A minibinder for a helix-turn-helix protein from Geomicrobium

A lone cysteine sat near one end of this binding site, with charged residues beside it and a stretch of phenylalanines, leucines and isoleucines beyond. It belonged to our target, a helix-turn-helix conjugative transposon-like domain-containing protein from Geomicrobium.

The target sequence was: MTMNHPKKIEEIIQQFEPKIRKCLLETTPEERDDLRQVLYLKLTEIIQTFNEDNAPTFEEFKNRFRS

The starting binder, 94 residues long, was: SEKEARRRVLAIAEAGVAALKKSDGTIESLKKIISKTVSEVLSVDVEAGKLSPKRKEELQELADDLIEFLLKQGKPAGDVLDSALELVEFVANR

Structure prediction before any mutation:
């Protein structure tokens, strides 16, 4: 247990595991490992950004939808 | 067309932000607005044939868990909306 975090990222991600697993069951076996890695990476990125008080802004979201 | 779908997604997200500004600020109201906005964005992907209705339902459930978690951490509702949309669109556009 570290003094820097109330919960570790791994423990937080585990709360989402049932819904992640549900998404993987609807994915073809060939794509399942890739989707799992993508979901874990994206969830980790989002949660870590909020833990560091560097949450993305709506302007950054709009840039991802550039024409 | 894909460019038209992207414009529609942006319009839906902008309407969501406007609704957040008008809300009473309770977690229940904020979650409802954000969850609805995510649902509407995912419906664009279903209409475009990029996402099955079953997959939309599953992504919605994952997004709702993330939305509640972040709102209960006291994070700004607009940032929570952006993060929830980022998650579901990243998966839906694979």
């Amino acid at each position: 247990m570290t003094m820097n975090h109330p919960k570790k990222i791994e423990e937080i991600i585990q709360q989402f595991e049932p819904k992640i697993r549900k998404c993987l069951l609807e994915t073809t076996p060939e794509e399942r490992d890739d989707l799992r890695q993508v979901l874990y990476l994206k969830l980790t990125e989002i949660i870590q950004t909020f833990n560091e008080d560097n949450a993305p802004t709506f302007e950054e979201f709009k840039n991802r939808f550039r024409s | 067309s894909e460019k038209e779908a992207r414009r529609r997604v942006l319009a839906i997200a902008e309407a969501g932000v406007a609704a957040l500004k008008k809300s009473d600020g309770t977690i229940e109201s904020l979650k409802k607005i954000i969850s609805k906005t995510v649902s509407e964005v995912l419906s664009v992907d279903v209409e475009a044939g990029k996402l099955s209705p079953k997959r939309k339902e599953e992504l919605q459930e994952l997004a709702d868990d993330l939305i509640e978690f972040l709102l209960k951490q006291g994070k700004p509702a607009g940032d929570v909306l952006d993060s929830a949309l980022e998650l579901v669109e990243f998966v839906a556009n694979r």

All structures here were modelled, and each effect on binding was computed from them rather than measured. The binder met the target mainly through its first, third and fourth helices. Every mutation was in the binder, and each mutant was compared with the baseline, the best design up to that point.

We began in helix 4 with S83K+V91M. S83 lay against target I46 and F50, and V91 against target L39. Predicted binding was unchanged, so the baseline stood. The lysine kept the serine's partners, perhaps by laying its flexible chain along them, and the methionine also reached target L35, to no evident benefit.

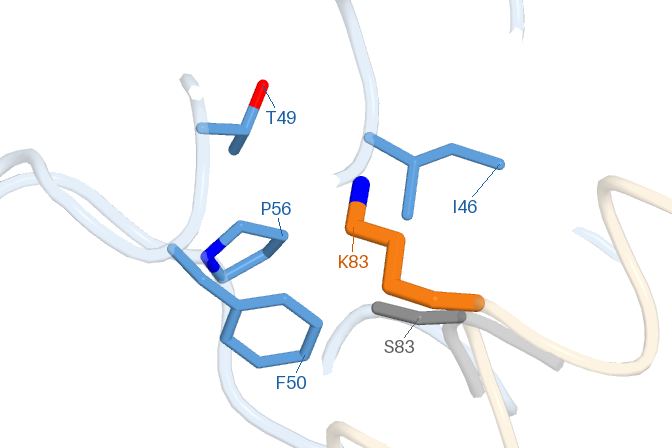
S83K is shown near target I46 and F50, with the old side chain gray, the new one orange and target residues blue. Only one of the repeated predictions is pictured each time, with dashes for its possible hydrogen bonds; the description keeps to bonds found in a majority of the models.

In K54R+F69M, both in helix 3, the original lysine touched target E26 and the phenylalanine touched target I12, F16 and I47. The modelled interaction stayed about the same. The arginine only grazed the target, while methionine covered the ring's hydrophobic patch, suggesting that an aromatic group was optional there.

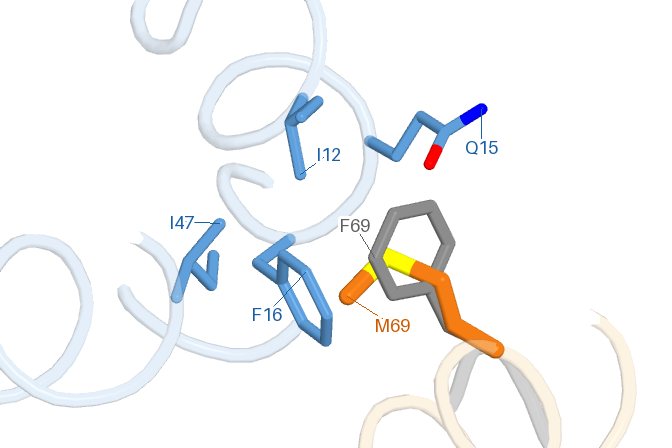
F69M faces target I12, Q15, F16 and I47.

F69Y+D79S altered that same ring along with an aspartate in helix 4 that rested on target F50 and A55. Predicted binding was stronger, and this became the baseline. The tyrosine kept target I12 and F16 but lost I47. The serine stayed on F50 and formed a hydrogen bond to the backbone of target P56, a plausible source of the gain, although this pair alone could not establish that.

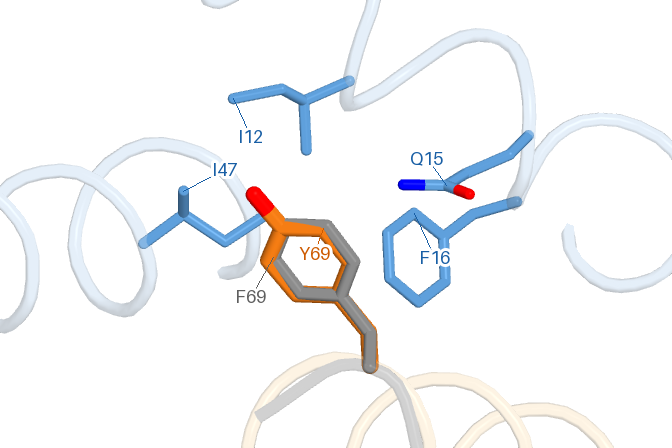
F69Y appears with target I12, Q15, F16 and I47.

Next came R6A+S83F, where R6 in helix 1 had leaned on target F65 and S83 on target F50. This mutant was expected to be a much weaker binder. No reliable bound arrangement emerged, so there were no contacts to interpret. A rigid ring may have failed to fit where flexible lysine had, or the arginine may have mattered.

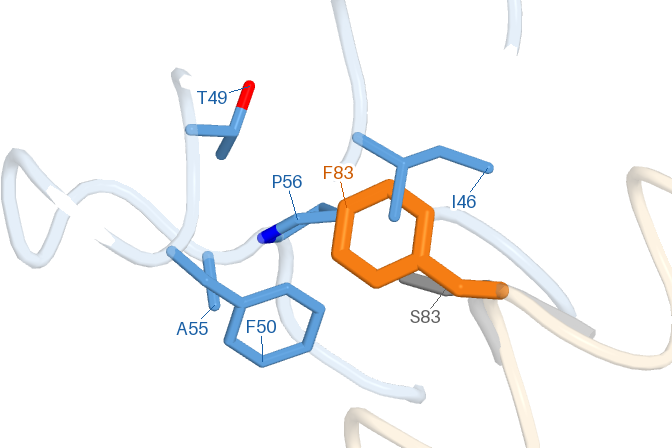
S83F is drawn near target I46, F50 and P56.

S79T added a methyl group to the serine that touched target F50 and bonded to P56. Predicted binding was reduced. The threonine touched only target A55, and the hydrogen bond was gone. Branching so close to the backbone probably kept the hydroxyl from its former position.

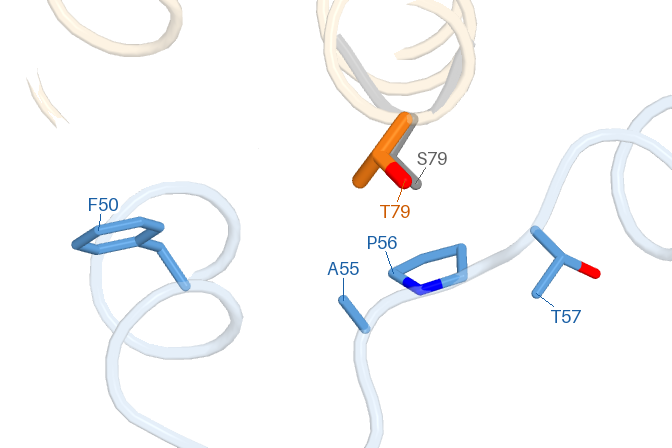
S79T sits beside target F50, A55 and P56.

V17D+E58S replaced a helix 1 valine on target F58 and a helix 3 glutamate against target K22, E26 and the cysteine, C23. The modelled interaction got stronger, and both mutations were carried forward. The aspartate still touched F58, while the serine kept K22 and C23 and hydrogen-bonded to E26. Removing a negative charge beside E26 was a likely reason, though neither mutation was tested alone.

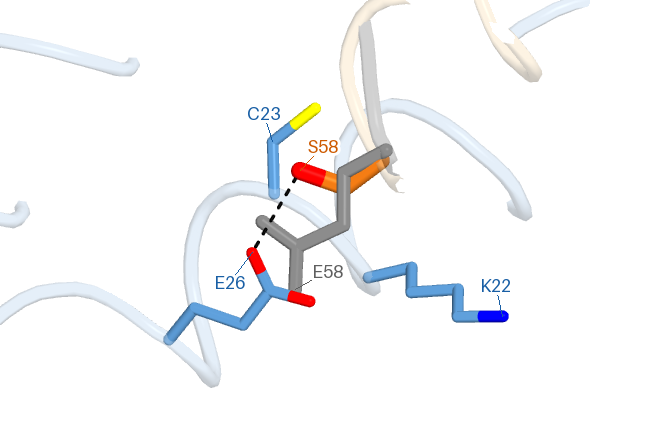
E58S is shown with target K22, C23 and E26.

D82A, in helix 4, removed a carboxylate that contacted target P56 and F61 and made a salt bridge with target R64. Predicted binding improved, giving a new baseline. The alanine kept only F61; elsewhere, binder E14 formed a salt bridge with target K62 and binder V80 met target F50. A small nonpolar group apparently suited this aromatic neighborhood well enough to outweigh the lost bridge.

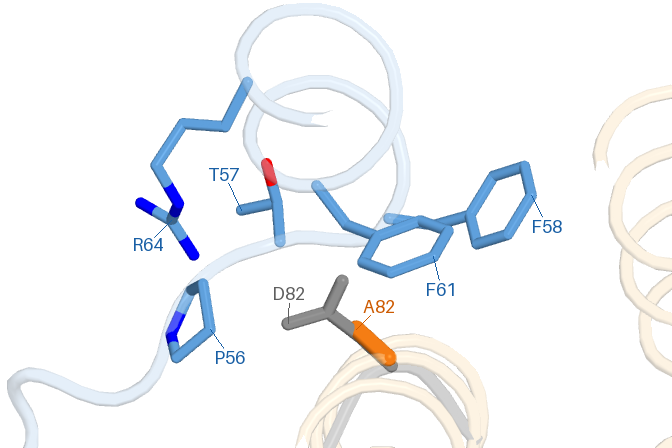
D82A lies among target P56, F58, F61 and R64.

One turn along, E86S took away another salt bridge to target R64. Predicted binding was essentially unchanged, and the mutation was left out. The serine only brushed target K42 and F61, so the bridge seemed to be worth little.

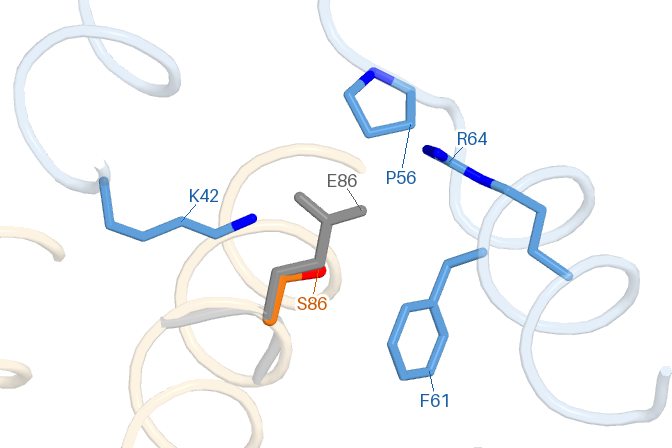
E86S appears with target K42, F61 and R64.

In E61D+S79Y, the helix 3 glutamate had touched target K19 and paired with K22, and the serine had bonded to target P56. Predicted binding was weaker. The aspartate preserved the salt bridge. The tyrosine spread over target F50, A55, P56 and T57 without the hydrogen bond, and binder S83 lost its contacts, which suggested that bulk at position 79 disturbed the fit.

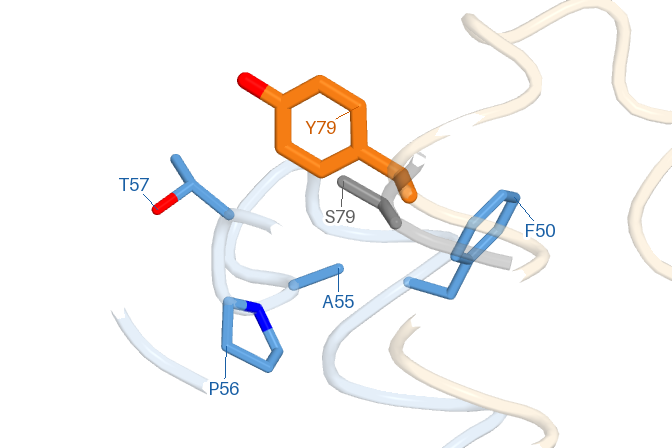
S79Y is drawn with target F50, A55, P56 and T57.

E61V+L62F changed that glutamate again, along with a leucine nestled among target F16, K19, I20 and L43. The pair was expected to hurt. The valine lost the salt bridge to K22, and although the phenylalanine also reached target C23 and L39, binder L87 came off L43. Either the lost charge or crowding could have been responsible.

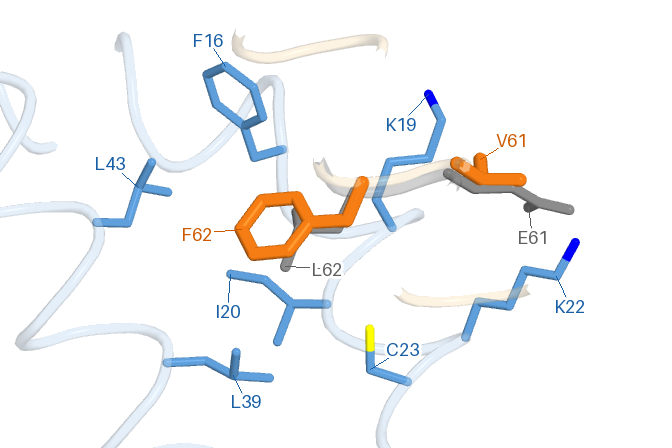
E61V+L62F faces target F16, K19, K22, C23, L39 and L43.

S58T enlarged the serine that touched target K22 and C23 and bonded to E26. The modelled interaction was about as strong as before. The threonine kept the packing without the hydrogen bond, hinting that shedding the glutamate had mattered more than gaining that bond.

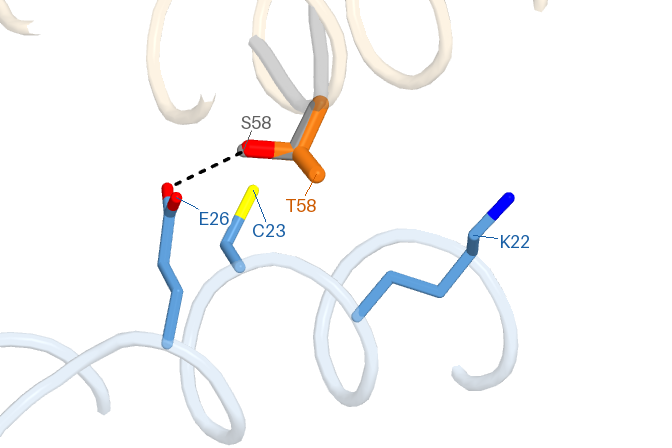
S58T sits near target K22, C23 and E26.

D17G+S79V removed the side chain on target F58 and the hydroxyl bonded to target P56. Predicted binding was much weaker. The glycine hardly reached F58, and binder E14 lost contact with it. The valine kept target F50 but had no hydroxyl to offer, and binder S83 again lost its partners. Losses on both helices may have added up.

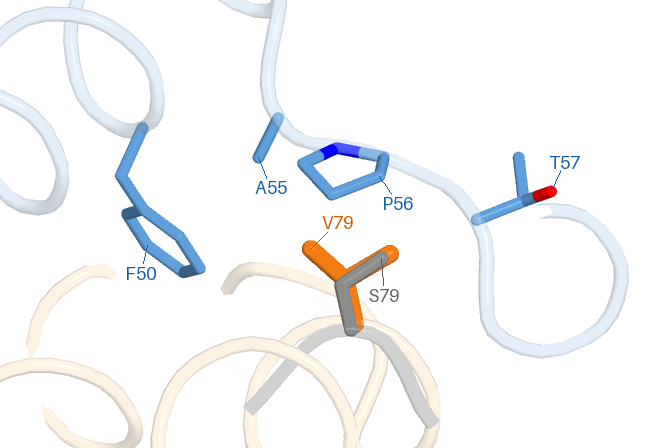
S79V is shown beside target F50, A55 and P56.

Y69F removed the hydroxyl from a ring now lying against target I12, Q15 and F16. Predicted binding was unchanged, and the tyrosine stayed. Phenylalanine made the same contacts, which pointed to D79S as the useful half of the earlier pair.

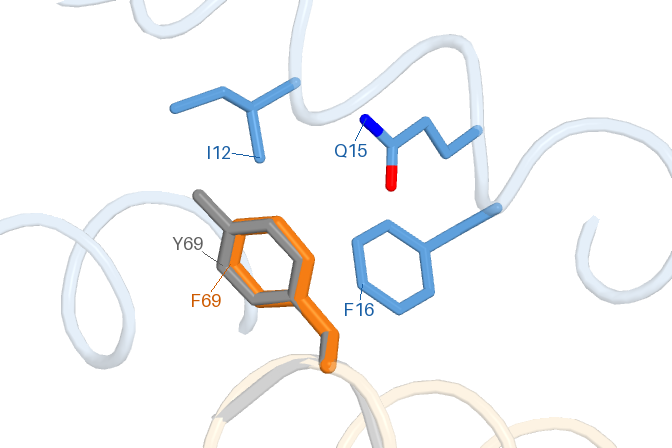
Y69F appears with target I12, Q15 and F16.

R55L+E86S replaced a helix 3 arginine hydrogen-bonded to target T27 and the glutamate paired with target R64. This mutant was expected to be a stronger binder and became the baseline. The leucine settled against target C23, E26 and T27, and binder L59 and L62 also met the cysteine, while the serine made little contact. Since E86S alone had been neutral, the gain probably came from this hydrophobic cluster.

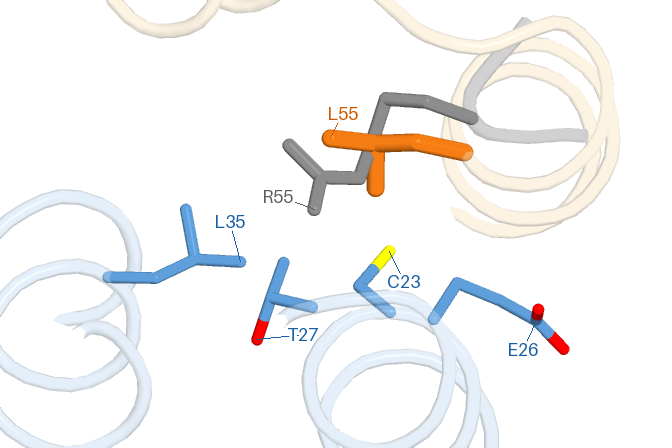
R55L is drawn with target C23, E26 and T27.

Y69F+F90A combined the change on target I12, Q15 and F16 with removal of a helix 4 ring that covered target V38, L41 and K42. Predicted binding held about level. Position 69 kept its partners, the alanine retained only K42, and binder E89 gained a salt bridge to target R64. The ring at position 90 appeared dispensable.

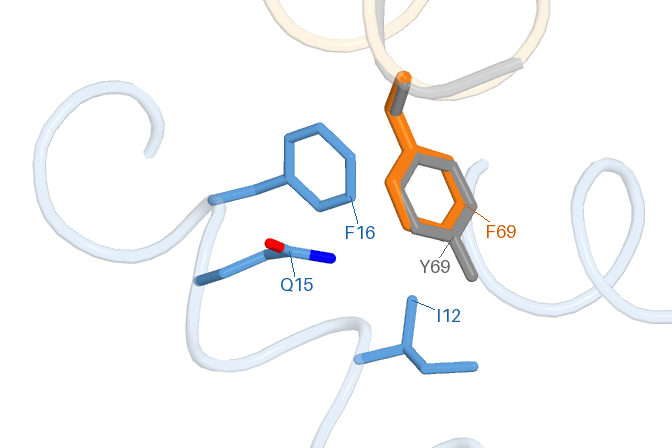
Y69F faces target I12, Q15 and F16.

L55F+S79F put rings in place of the leucine on target C23, E26 and T27 and the serine on target F50 and P56. The modelled interaction got much weaker. Binder F55 kept its partners and added target L35, but F79 lost F50 and the hydrogen bond, resting on target A55 and P56. Nearby, binder V80 and A82 lost contacts too. Position 79 was the likelier culprit, although L55F was never tested alone.

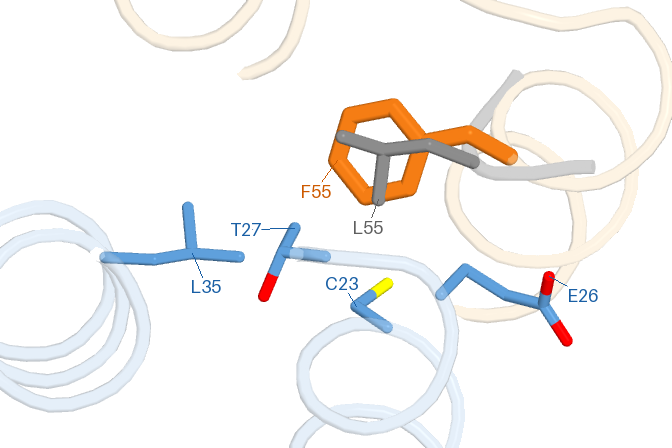
L55F lies near target C23, E26, T27 and L35.

K54G+Y69F removed the lysine side chain on target E26 and the hydroxyl of the ring on target I12, Q15 and F16. Predicted binding was about the same. The ring kept its contacts, the glycine scarcely met E26, and binder L55 slipped off target T27, suggesting that these lost contacts counted for little.

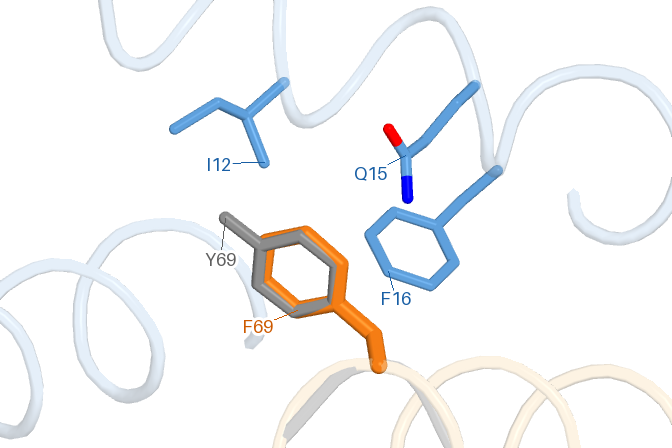
Y69F is shown against target I12, Q15 and F16.

K54G+F90A trimmed both the lysine on target E26 and the ring on target V38, L41 and K42. The pair was expected neither to help nor to hurt. The glycine made little contact, the alanine kept only K42, and binder R94 left target L35. Both trimmed side chains again seemed peripheral.

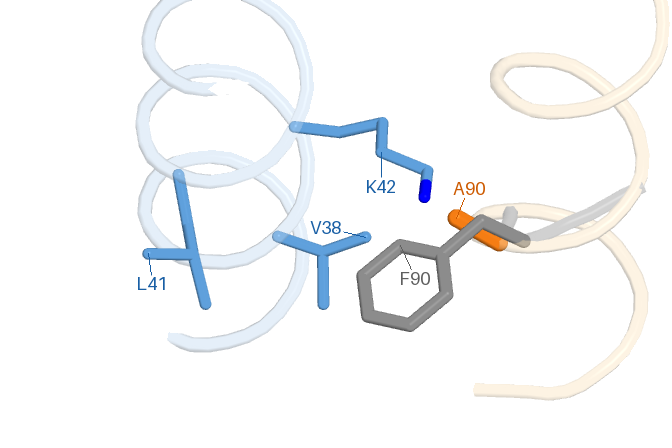
F90A appears with target V38, L41 and K42.

The best design overall was therefore the one reached with R55L+E86S. It carried V17D+R55L+E58S+F69Y+D79S+D82A+E86S, and its predicted binding was much stronger than that of the start.

Its sequence was: SEKEARRRVLAIAEAGDAALKKSDGTIESLKKIISKTVSEVLSVDVEAGKLSPKLKESLQELADDLIEYLLKQGKPAGSVLASALSLVEFVANR

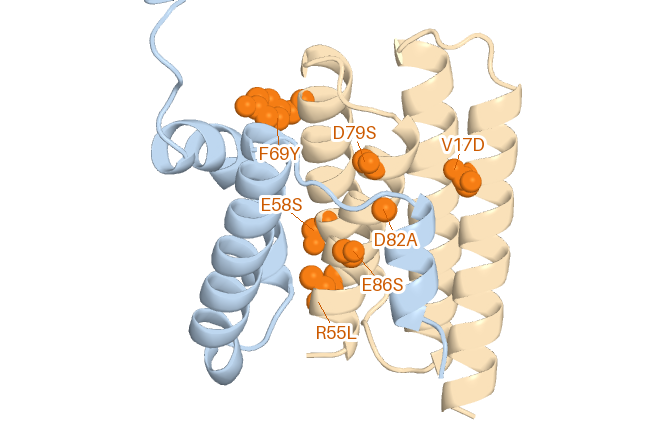
The whole final complex shows the target in pale blue and the binder in pale orange, with side chains that differ from the start as orange spheres.

So what did this target want? The predictions favored small side chains where helix 4 crossed target F50, P56 and F61: alanine at binder position 82 and, most clearly, serine at 79, bonded to the target backbone. Around the cysteine they favored leucine at binder position 55 and a small, uncharged residue at 58. Binder L62, L66 and L87 covered the hydrophobic center, a large side chain at 69 lay on target I12 and F16, and binder E14, E61 and D65 paired with target lysines, though most of these were never tested individually. Binder positions 54, 86 and 90 tolerated trimming.

The predictions argued against branched or bulky residues at binder position 79, an aspartate at 82, and probably a negative charge beside target E26. With less certainty, because the mutations came in pairs, they also discouraged phenylalanine at binder positions 62 and 83, losing the charge at 61, and stripping the side chains at 6 and 17.